The starting design was a 77-residue helical minibinder set against a bacterial YchJ-like middle NTF2-like domain-containing protein. Every structure and binding outcome described here was predicted by computer, and none was measured.

Target sequence: MNCPCDSGRVYAKCCGPFHQGLAAETAEQLMRSRYSAFVLNLYDYLMKTWHTSTRPVSLADEEPVRWLGLKVKNTQSDLLHAEVEFIARYKIAGKAWKLHEKSCFVFEDNSWYYVDGDILES

Starting binder: QEILEFIRELNRRFFRGREEPSREEEVEEFRRLLRERIRGRSPEERRRLLRMVFAYFIIRLRGMRKALREVLERLEQ

Predicted structure:
């Protein structure tokens, strides 16, 4: 199957290895794997890769979201911090929405973690 | 910047510093804060704020997604 993150690669060669335990080497890889995890409802993966300082209490969901696609706009990184700007589109209850976010990531304990992000208007 | 600061205040109130509020209390608190924040604003400003709030919280607020969507739809009308 094509990877949900819209990289143009099949899942098994894109986000799949990260979901099976391989550590992401870049914040963009982590961001794409987290988007795919939202599509596939891999909540344990999302919680595991969420920095403890900002991790939500729970991701259990009563209303479904249909993710429609992802476009990565820009990335910036140094050894310990990274930013990934993306647009994700989704549908809830028949209505389409857009998430435009500049997300921040940190490298700690030999792993990348999602911290938080700023919502951008477009 | 003003909208982003409001979003971060909502995040602090609902993800940090709260001990076991009921789901219903959380929904009512969100609704109250949103109504207060949009009071006196133009319809376009209300739509912009509510869409940014929803976008931020879609991946963070479990069990409140439907309530937030319904508030947004009601206030955009």
């Amino acid at each position: 199957m094509n990877c949900p993150c819209d990289s143009g690669r099949v899942y098994a060669k894109c986000c799949g290895p990260f979901h099976q335990g391989l550590a992401a080497e870049t914040a963009e890889q982590l961001m794409r794997s987290r988007y795919s995890a939202f599509v596939l409802n891999l909540y344990d993966y999302l919680m595991k890769t969420w920095h403890t300082s900002t991790r939500p209490v729970s991701l259990a969901d009563e209303e479904p979201v249909r993710w429609l696609g992802l476009k990565v706009k820009n990335t910036q990184s140094d050894l310990l911090h990274a930013e990934v700007e993306f647009i994700a589109r989704y549908k809830i209850a028949g209505k389409a929405w857009k998430l435009h976010e500049k997300s921040c990531f940190v490298f700690e304990d030999n792993s990348w973690y999602y911290v938080d992000g700023d919502i951008l208007e477009s | 910047q003003e909208i982003l600061e409001f979003i971060r205040e909502l995040n602090r109130r609902f993800f940090r510093g709260r001990e076991e509020p009921s789901r219903e209390e959380e929904v009512e608190e969100f609704r109250r804060l949103l109504r207060e924040r949009i009071r006196g604003r133009s319809p376009e400003e209300r739509r912009r704020l509510l869409r940014m709030v929803f976008a931020y919280f879609i991946i963070r607020l479990r069990g409140m997604r439907k309530a937030l969507r319904e508030v947004l739809e009601r206030l955009e009308q």

The binder's third helix lay against the target's strands, with Phe54 on target Tyr90, Ile92 and Trp97, and Ala55 and Tyr56 beside target Ile119. In the following loop, binder Ile59 reached the target's Phe38, Trp50 and Trp67, while binder Arg60 paired with target Asp116. Binder Arg62 and the fourth helix followed a target loop running from Ser58 to Val65, and the first helix met target Asp118 and Ile119. Each design below was made from the best one so far, the incumbent, and compared with it.

The predicted effect of R48L on binding, judged against the starting design, was a reduction. Binder Arg48, in the third helix, had rested against target Glu121 and formed a salt bridge with it. The leucine variant could not be placed reliably, but leucine has no charge to offer a carboxylate, so loss of that pairing was a plausible cause. Arg48 stayed.

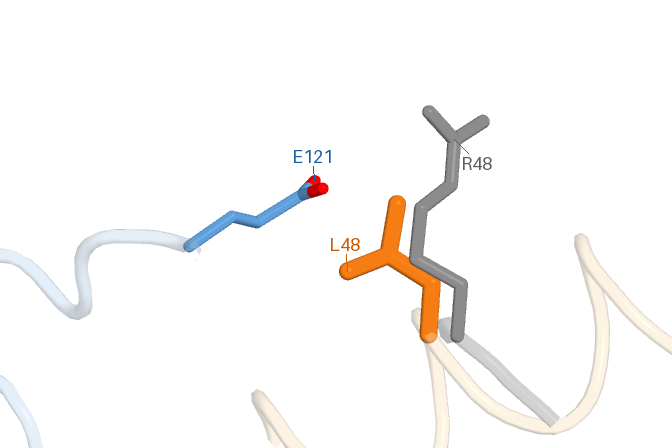
R48L beside target Glu121, with the old side chain in gray, the new one in orange and the target in blue. In every panel, a dashed line is a polar contact in that particular model; the discussion ignores those that don't recur across predictions.

Upon R62Y, the complex was predicted to form more readily, and this design became the incumbent. In the binder's loop, Tyr62 lay against target Ser58, Leu59 and Ala60, just as the arginine had. The contacts therefore did not explain the gain, although a rigid ring may have covered this stretch better than a flexible, charged chain.

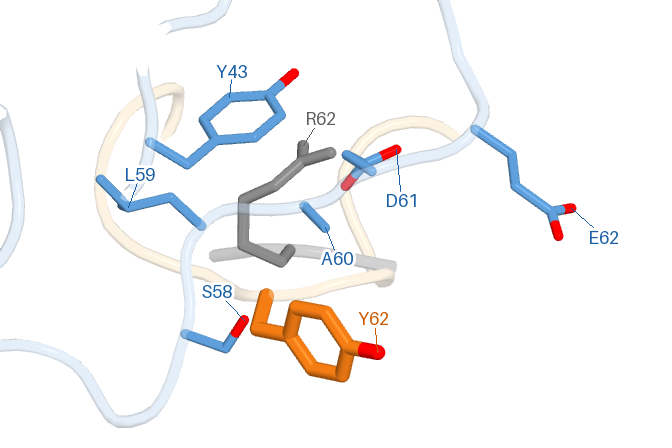
R62Y with target Tyr43 and the stretch from Ser58 to Glu62.

With F54Y, the design likely ranked below the incumbent as a binder. Phe54, in the binder's third helix, had sat among target Tyr90, Ile92 and Trp97. Tyrosine adds only a hydroxyl, which may have been awkward to accommodate with the ring held against these largely nonpolar neighbors. No dependable structure of the variant was available to check this.

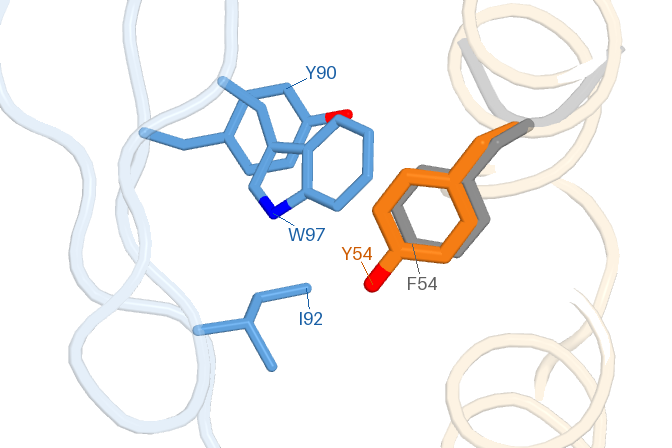
F54Y among target Tyr90, Ile92 and Trp97.

When Y56M was tried, modelled binding dropped sharply. Binder Tyr56, also in the third helix, had leaned on target Asp116 and Ile119 while hydrogen bonding to the aspartate. Where the methionine would sit was uncertain. It could supply nonpolar bulk, but neither a flat ring nor a hydroxyl, which suggested that bulk alone was insufficient.

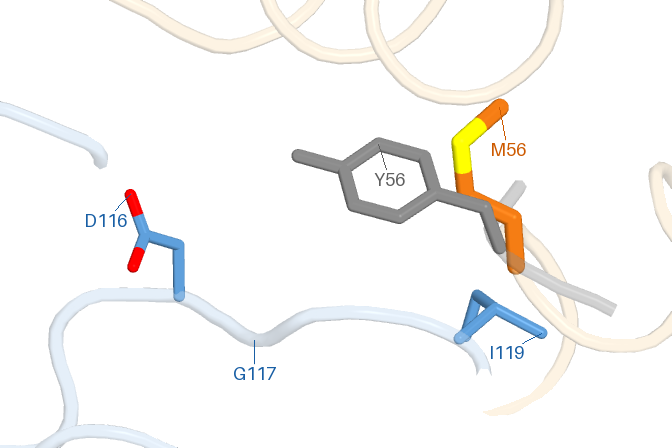
Y56M near target Asp116, Gly117 and Ile119.

The binder was next altered by Y56N, and its predicted grip was greatly loosened. Again no trustworthy arrangement emerged. Asparagine can donate a hydrogen bond, but it was probably too short to reach target Asp116 and cover Ile119 as tyrosine had. Together, the two substitutions implied that binder Tyr56 was valuable for combining reach, packing surface and a polar tip.

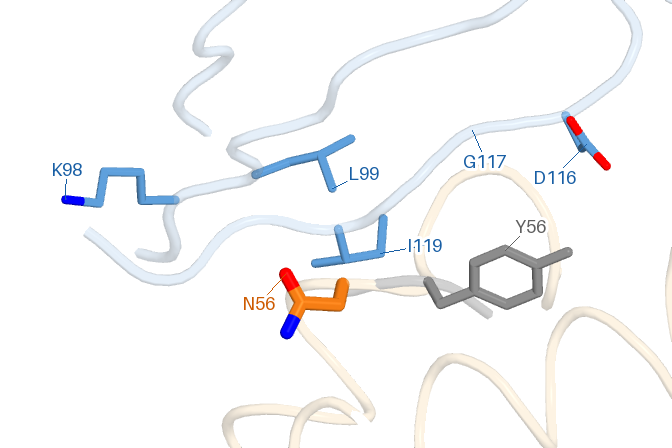
Y56N with target Lys98, Leu99, Asp116, Gly117 and Ile119.

After Y62L, the binder was expected to bind far more loosely. The binder's tyrosine had covered target Ser58, Leu59 and Ala60, whereas the leucine variant had no well-defined placement. Since both arginine and tyrosine had made those contacts, a shorter, branched, wholly nonpolar side chain seemed a poor match for this target loop. Tyr62 was retained.

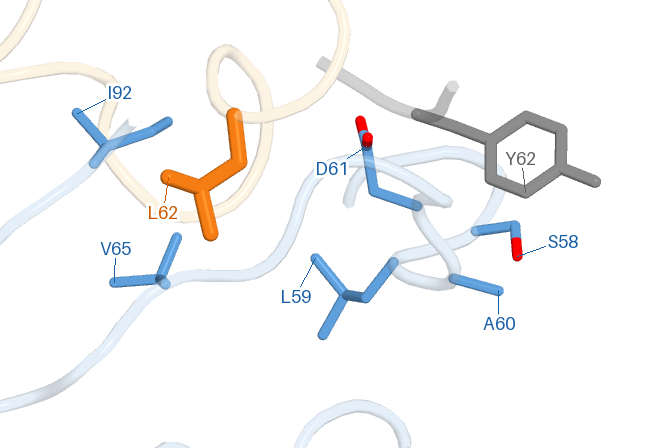
Y62L with target Ser58 to Asp61, Val65 and Ile92.

Judged against the incumbent, the computed effect of A55N on binding was an improvement, and the mutation was carried forward. In the incumbent's third helix, Ala55 had touched only target Ile119. Asn55 kept that contact, reached target Leu99, and hydrogen bonded to target Tyr90 and the backbone of Lys98. The amide apparently satisfied polar groups that a methyl could not. Elsewhere, binder Arg8 gained a salt bridge to target Asp116, and binder Glu76 one to target Lys95.

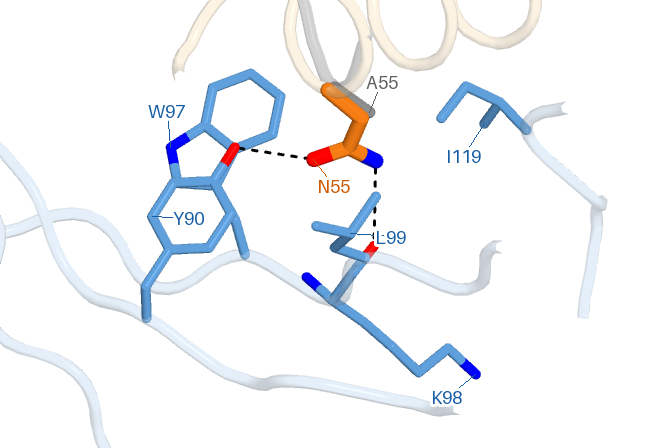
A55N among target Tyr90, Trp97, Lys98, Leu99 and Ile119.

Upon M64E, the modelled complex formed much less readily. Met64, in the binder's loop, had hydrogen bonded through its backbone to target Asp61. Glutamate could in principle make the same bond, but it brought a negative charge toward an acidic target loop. Repulsion was thus a reasonable inference, though the variant's position remained unresolved.

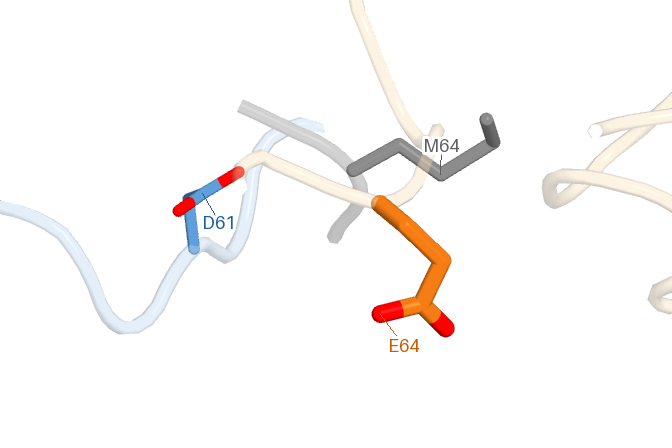
M64E beside target Asp61.

With I59M, the design ranked below the incumbent in predicted binding. Ile59, in the binder's loop, had nestled against target Phe38, Trp50 and Trp67. Methionine kept Phe38 and Trp67 but exchanged Trp50 for Leu99, and the salt bridge from binder Arg8 to target Asp116 disappeared. The aromatic cluster may have suited compact, branched isoleucine better than a flexible chain of similar volume.

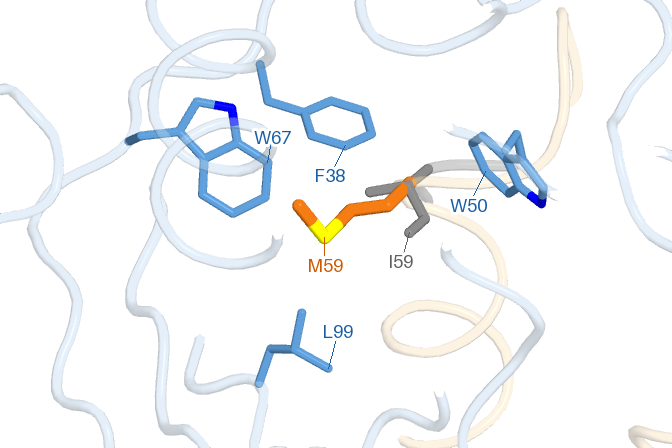
I59M among target Phe38, Trp50, Trp67 and Leu99.

K66Y was tried, and computed binding fell steeply. Lys66, in the binder's fourth helix, had lain against target Glu63 and hydrogen bonded to it through the binder's backbone. The tyrosine variant gave no reliable picture of the interface. Removing a positive charge beside the acidic loop, or crowding it with a ring, could each have contributed.

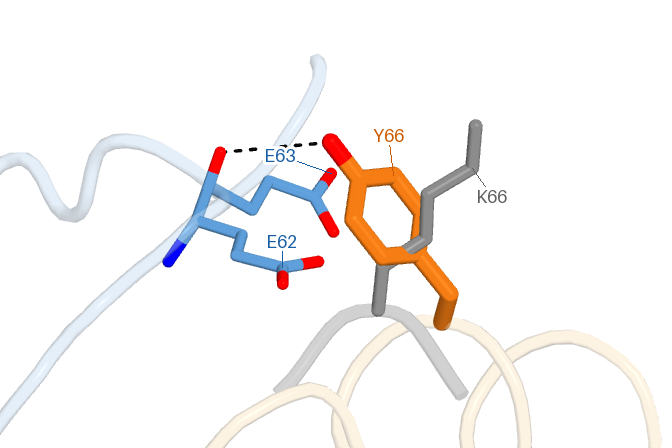
K66Y beside target Glu62 and Glu63.

The mutation N55W left the binder with a much looser predicted hold on the target. Binder Asn55 had hydrogen bonded to target Tyr90 and the Lys98 backbone while touching Leu99 and Ile119, and the tryptophan variant could not be positioned with confidence. A site that had accepted alanine and favored asparagine probably lacked room for an indole ring.

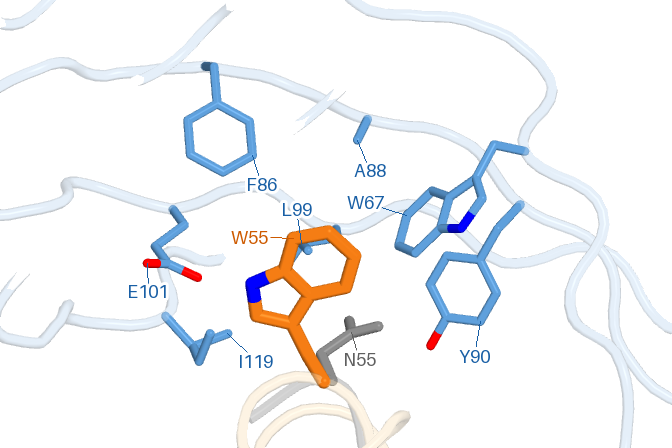
N55W with target Trp67, Phe86, Tyr90, Leu99, Ile119 and their neighbors.

After R65K, the binder was expected to bind about as before, so the incumbent stood. Arg65, in the binder's fourth helix, had contacted target Asp61, Glu63, Val65 and Ile92, with hydrogen bonds from its own backbone to Asp61 and to the backbone of Glu63. Lysine retained only the packing on Val65 and Ile92. A long, positive side chain may have been enough, a reminder that lost contacts need not carry a cost.

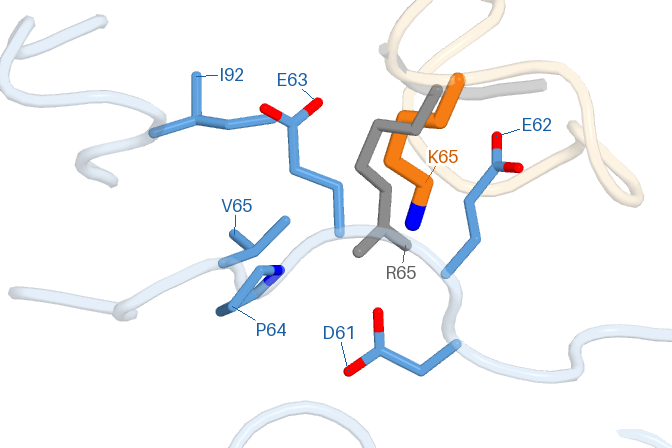
R65K with target Asp61 to Val65 and Ile92.

The effect of L4N on predicted binding was an improvement, making this design the incumbent. Leu4, in the binder's first helix, had rested on target Asp118 and Ile119. Asn4 stayed against Asp118 and hydrogen bonded to the backbone of Ile119, suggesting that this strand offered backbone groups better served by a polar partner. Binder Arg8 also gained a hydrogen bond to the backbone of target Gly117, while binder Glu76 lost its salt bridge to target Lys95.

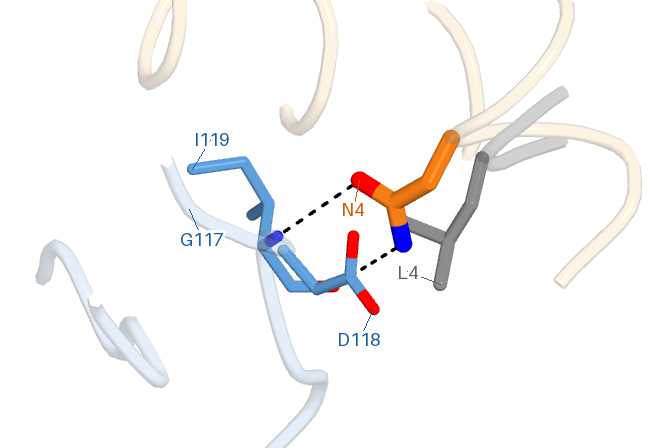
L4N beside target Gly117, Asp118 and Ile119.

Upon R60T, the complex was predicted to form far less readily. Arg60, in the binder's loop, had lain on target Trp50, hydrogen bonded to Tyr114 and formed a salt bridge with Asp116. Threonine touched target Trp50 and Pro56 but made neither polar link. Binder Gly63 and Met64 also lost their backbone hydrogen bonds to target Asp61, so the arginine may have helped seat the whole loop.

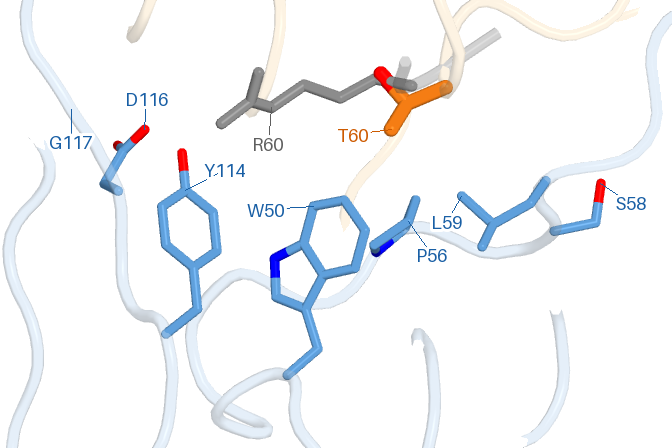
R60T with target Trp50, Pro56, Tyr114, Asp116 and nearby residues.

With F54K, the design likely ranked far below the incumbent as a binder. Where binder Phe54 had engaged target Tyr90, Ile92 and Trp97, lysine only grazed Trp97. Other contacts went too: binder Arg8 with the target's Gly117 backbone, binder Ile59 with target Trp50, and the binder's Met64 backbone with target Asp61. Poor packing at this position seemed to unsettle distant parts of the interface.

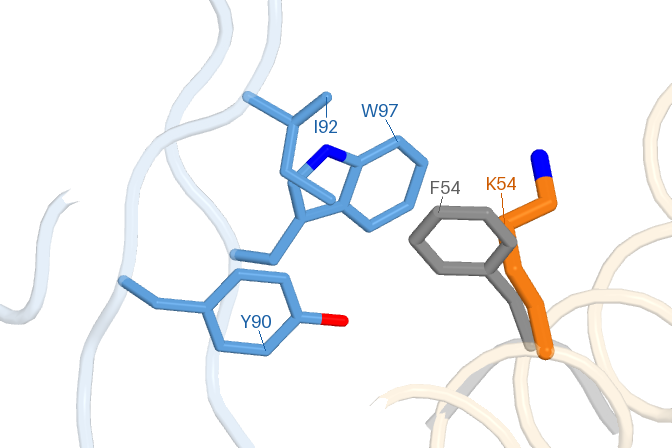
F54K among target Tyr90, Ile92 and Trp97.

When R16L/F54R was tried, modelled binding rose, and both mutations entered the incumbent. In a binder loop, Arg16 had touched target Thr54 and hydrogen bonded to the backbone of Ser53, whereas Leu16 kept only the Thr54 contact. Binder Arg54 lay against target Trp97 without the phenylalanine's contacts to Tyr90 and Ile92. Meanwhile, binder Arg51 came against target Glu121 and took over the salt bridge from binder Arg48. Arginine's flat guanidinium group can stack on tryptophan, which might explain why it packed where lysine scarcely had. Neither mutation was tested alone, however, so neither could be credited with the gain.

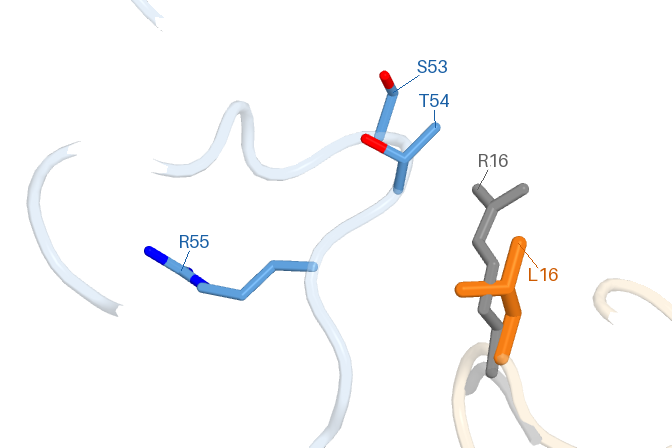
R16L beside target Ser53, Thr54 and Arg55.

The binder was altered by M52K, and its predicted grip stayed much as it was. Like Met52 in the binder's third helix, lysine lay against target Ile119 and Glu121, and it added a salt bridge to the glutamate. Binder Arg51 lost its packing and salt bridge there, so one charge pair may simply have replaced another. Binder Tyr62 also shifted from target Val57 to Ala60. The incumbent kept Met52.

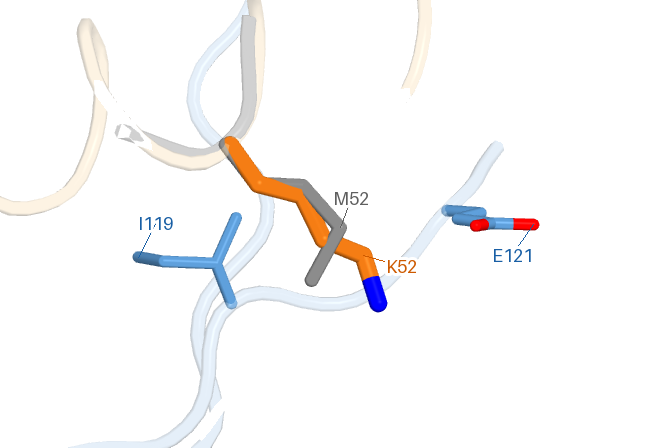
M52K beside target Ile119 and Glu121.

The best design overall was L4N/R16L/F54R/A55N/R62Y, which ranked far above the start in predicted binding and had a confidently modelled interface.

Final binder: QEINEFIRELNRRFFLGREEPSREEEVEEFRRLLRERIRGRSPEERRRLLRMVRNYFIIRLYGMRKALREVLERLEQ

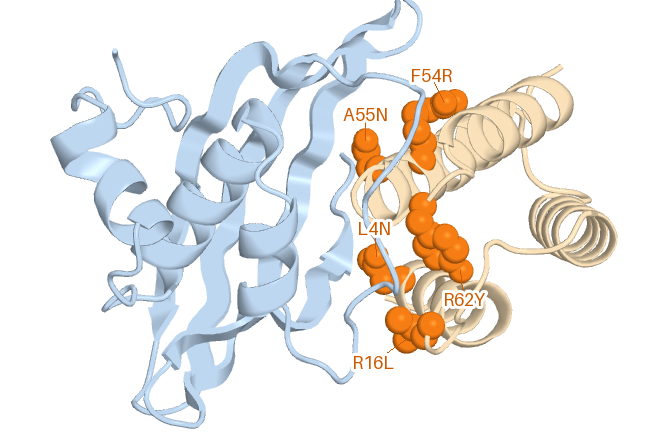
The whole final complex, with the target in pale blue, the binder in pale orange and the side chains that differ from the start as orange spheres.

Taken together, the predictions favored a binder anchored by its third helix and the loop after it. On the binder, that meant a small amide at position 55 for target Tyr90 and the Lys98 backbone, tyrosine at 56 for target Asp116 and Ile119, isoleucine at 59 for the aromatic cluster, and arginine at 60 for target Trp50, Tyr114 and Asp116. Tyrosine was preferred at binder position 62, along the loop around target Ser58, and asparagine at position 4, beside the backbone of target Ile119. Binder position 54 appeared to need good contact with target Trp97, supplied by phenylalanine or, in company with Leu16, by arginine.

Around that core, the predictions favored positive side chains facing the target's acidic residues: arginine at binder position 48 near target Glu121, and arginine or lysine at 65 and lysine at 66 near target Asp61 and Glu63. A further positive charge at binder position 52 brought no clear benefit. The changes to avoid in the binder were tyrosine or lysine at 54, a bulky ring at 55 or 66, an acid at 64, methionine at 59, and smaller substitutes for Arg48, Tyr56, Arg60 or Tyr62.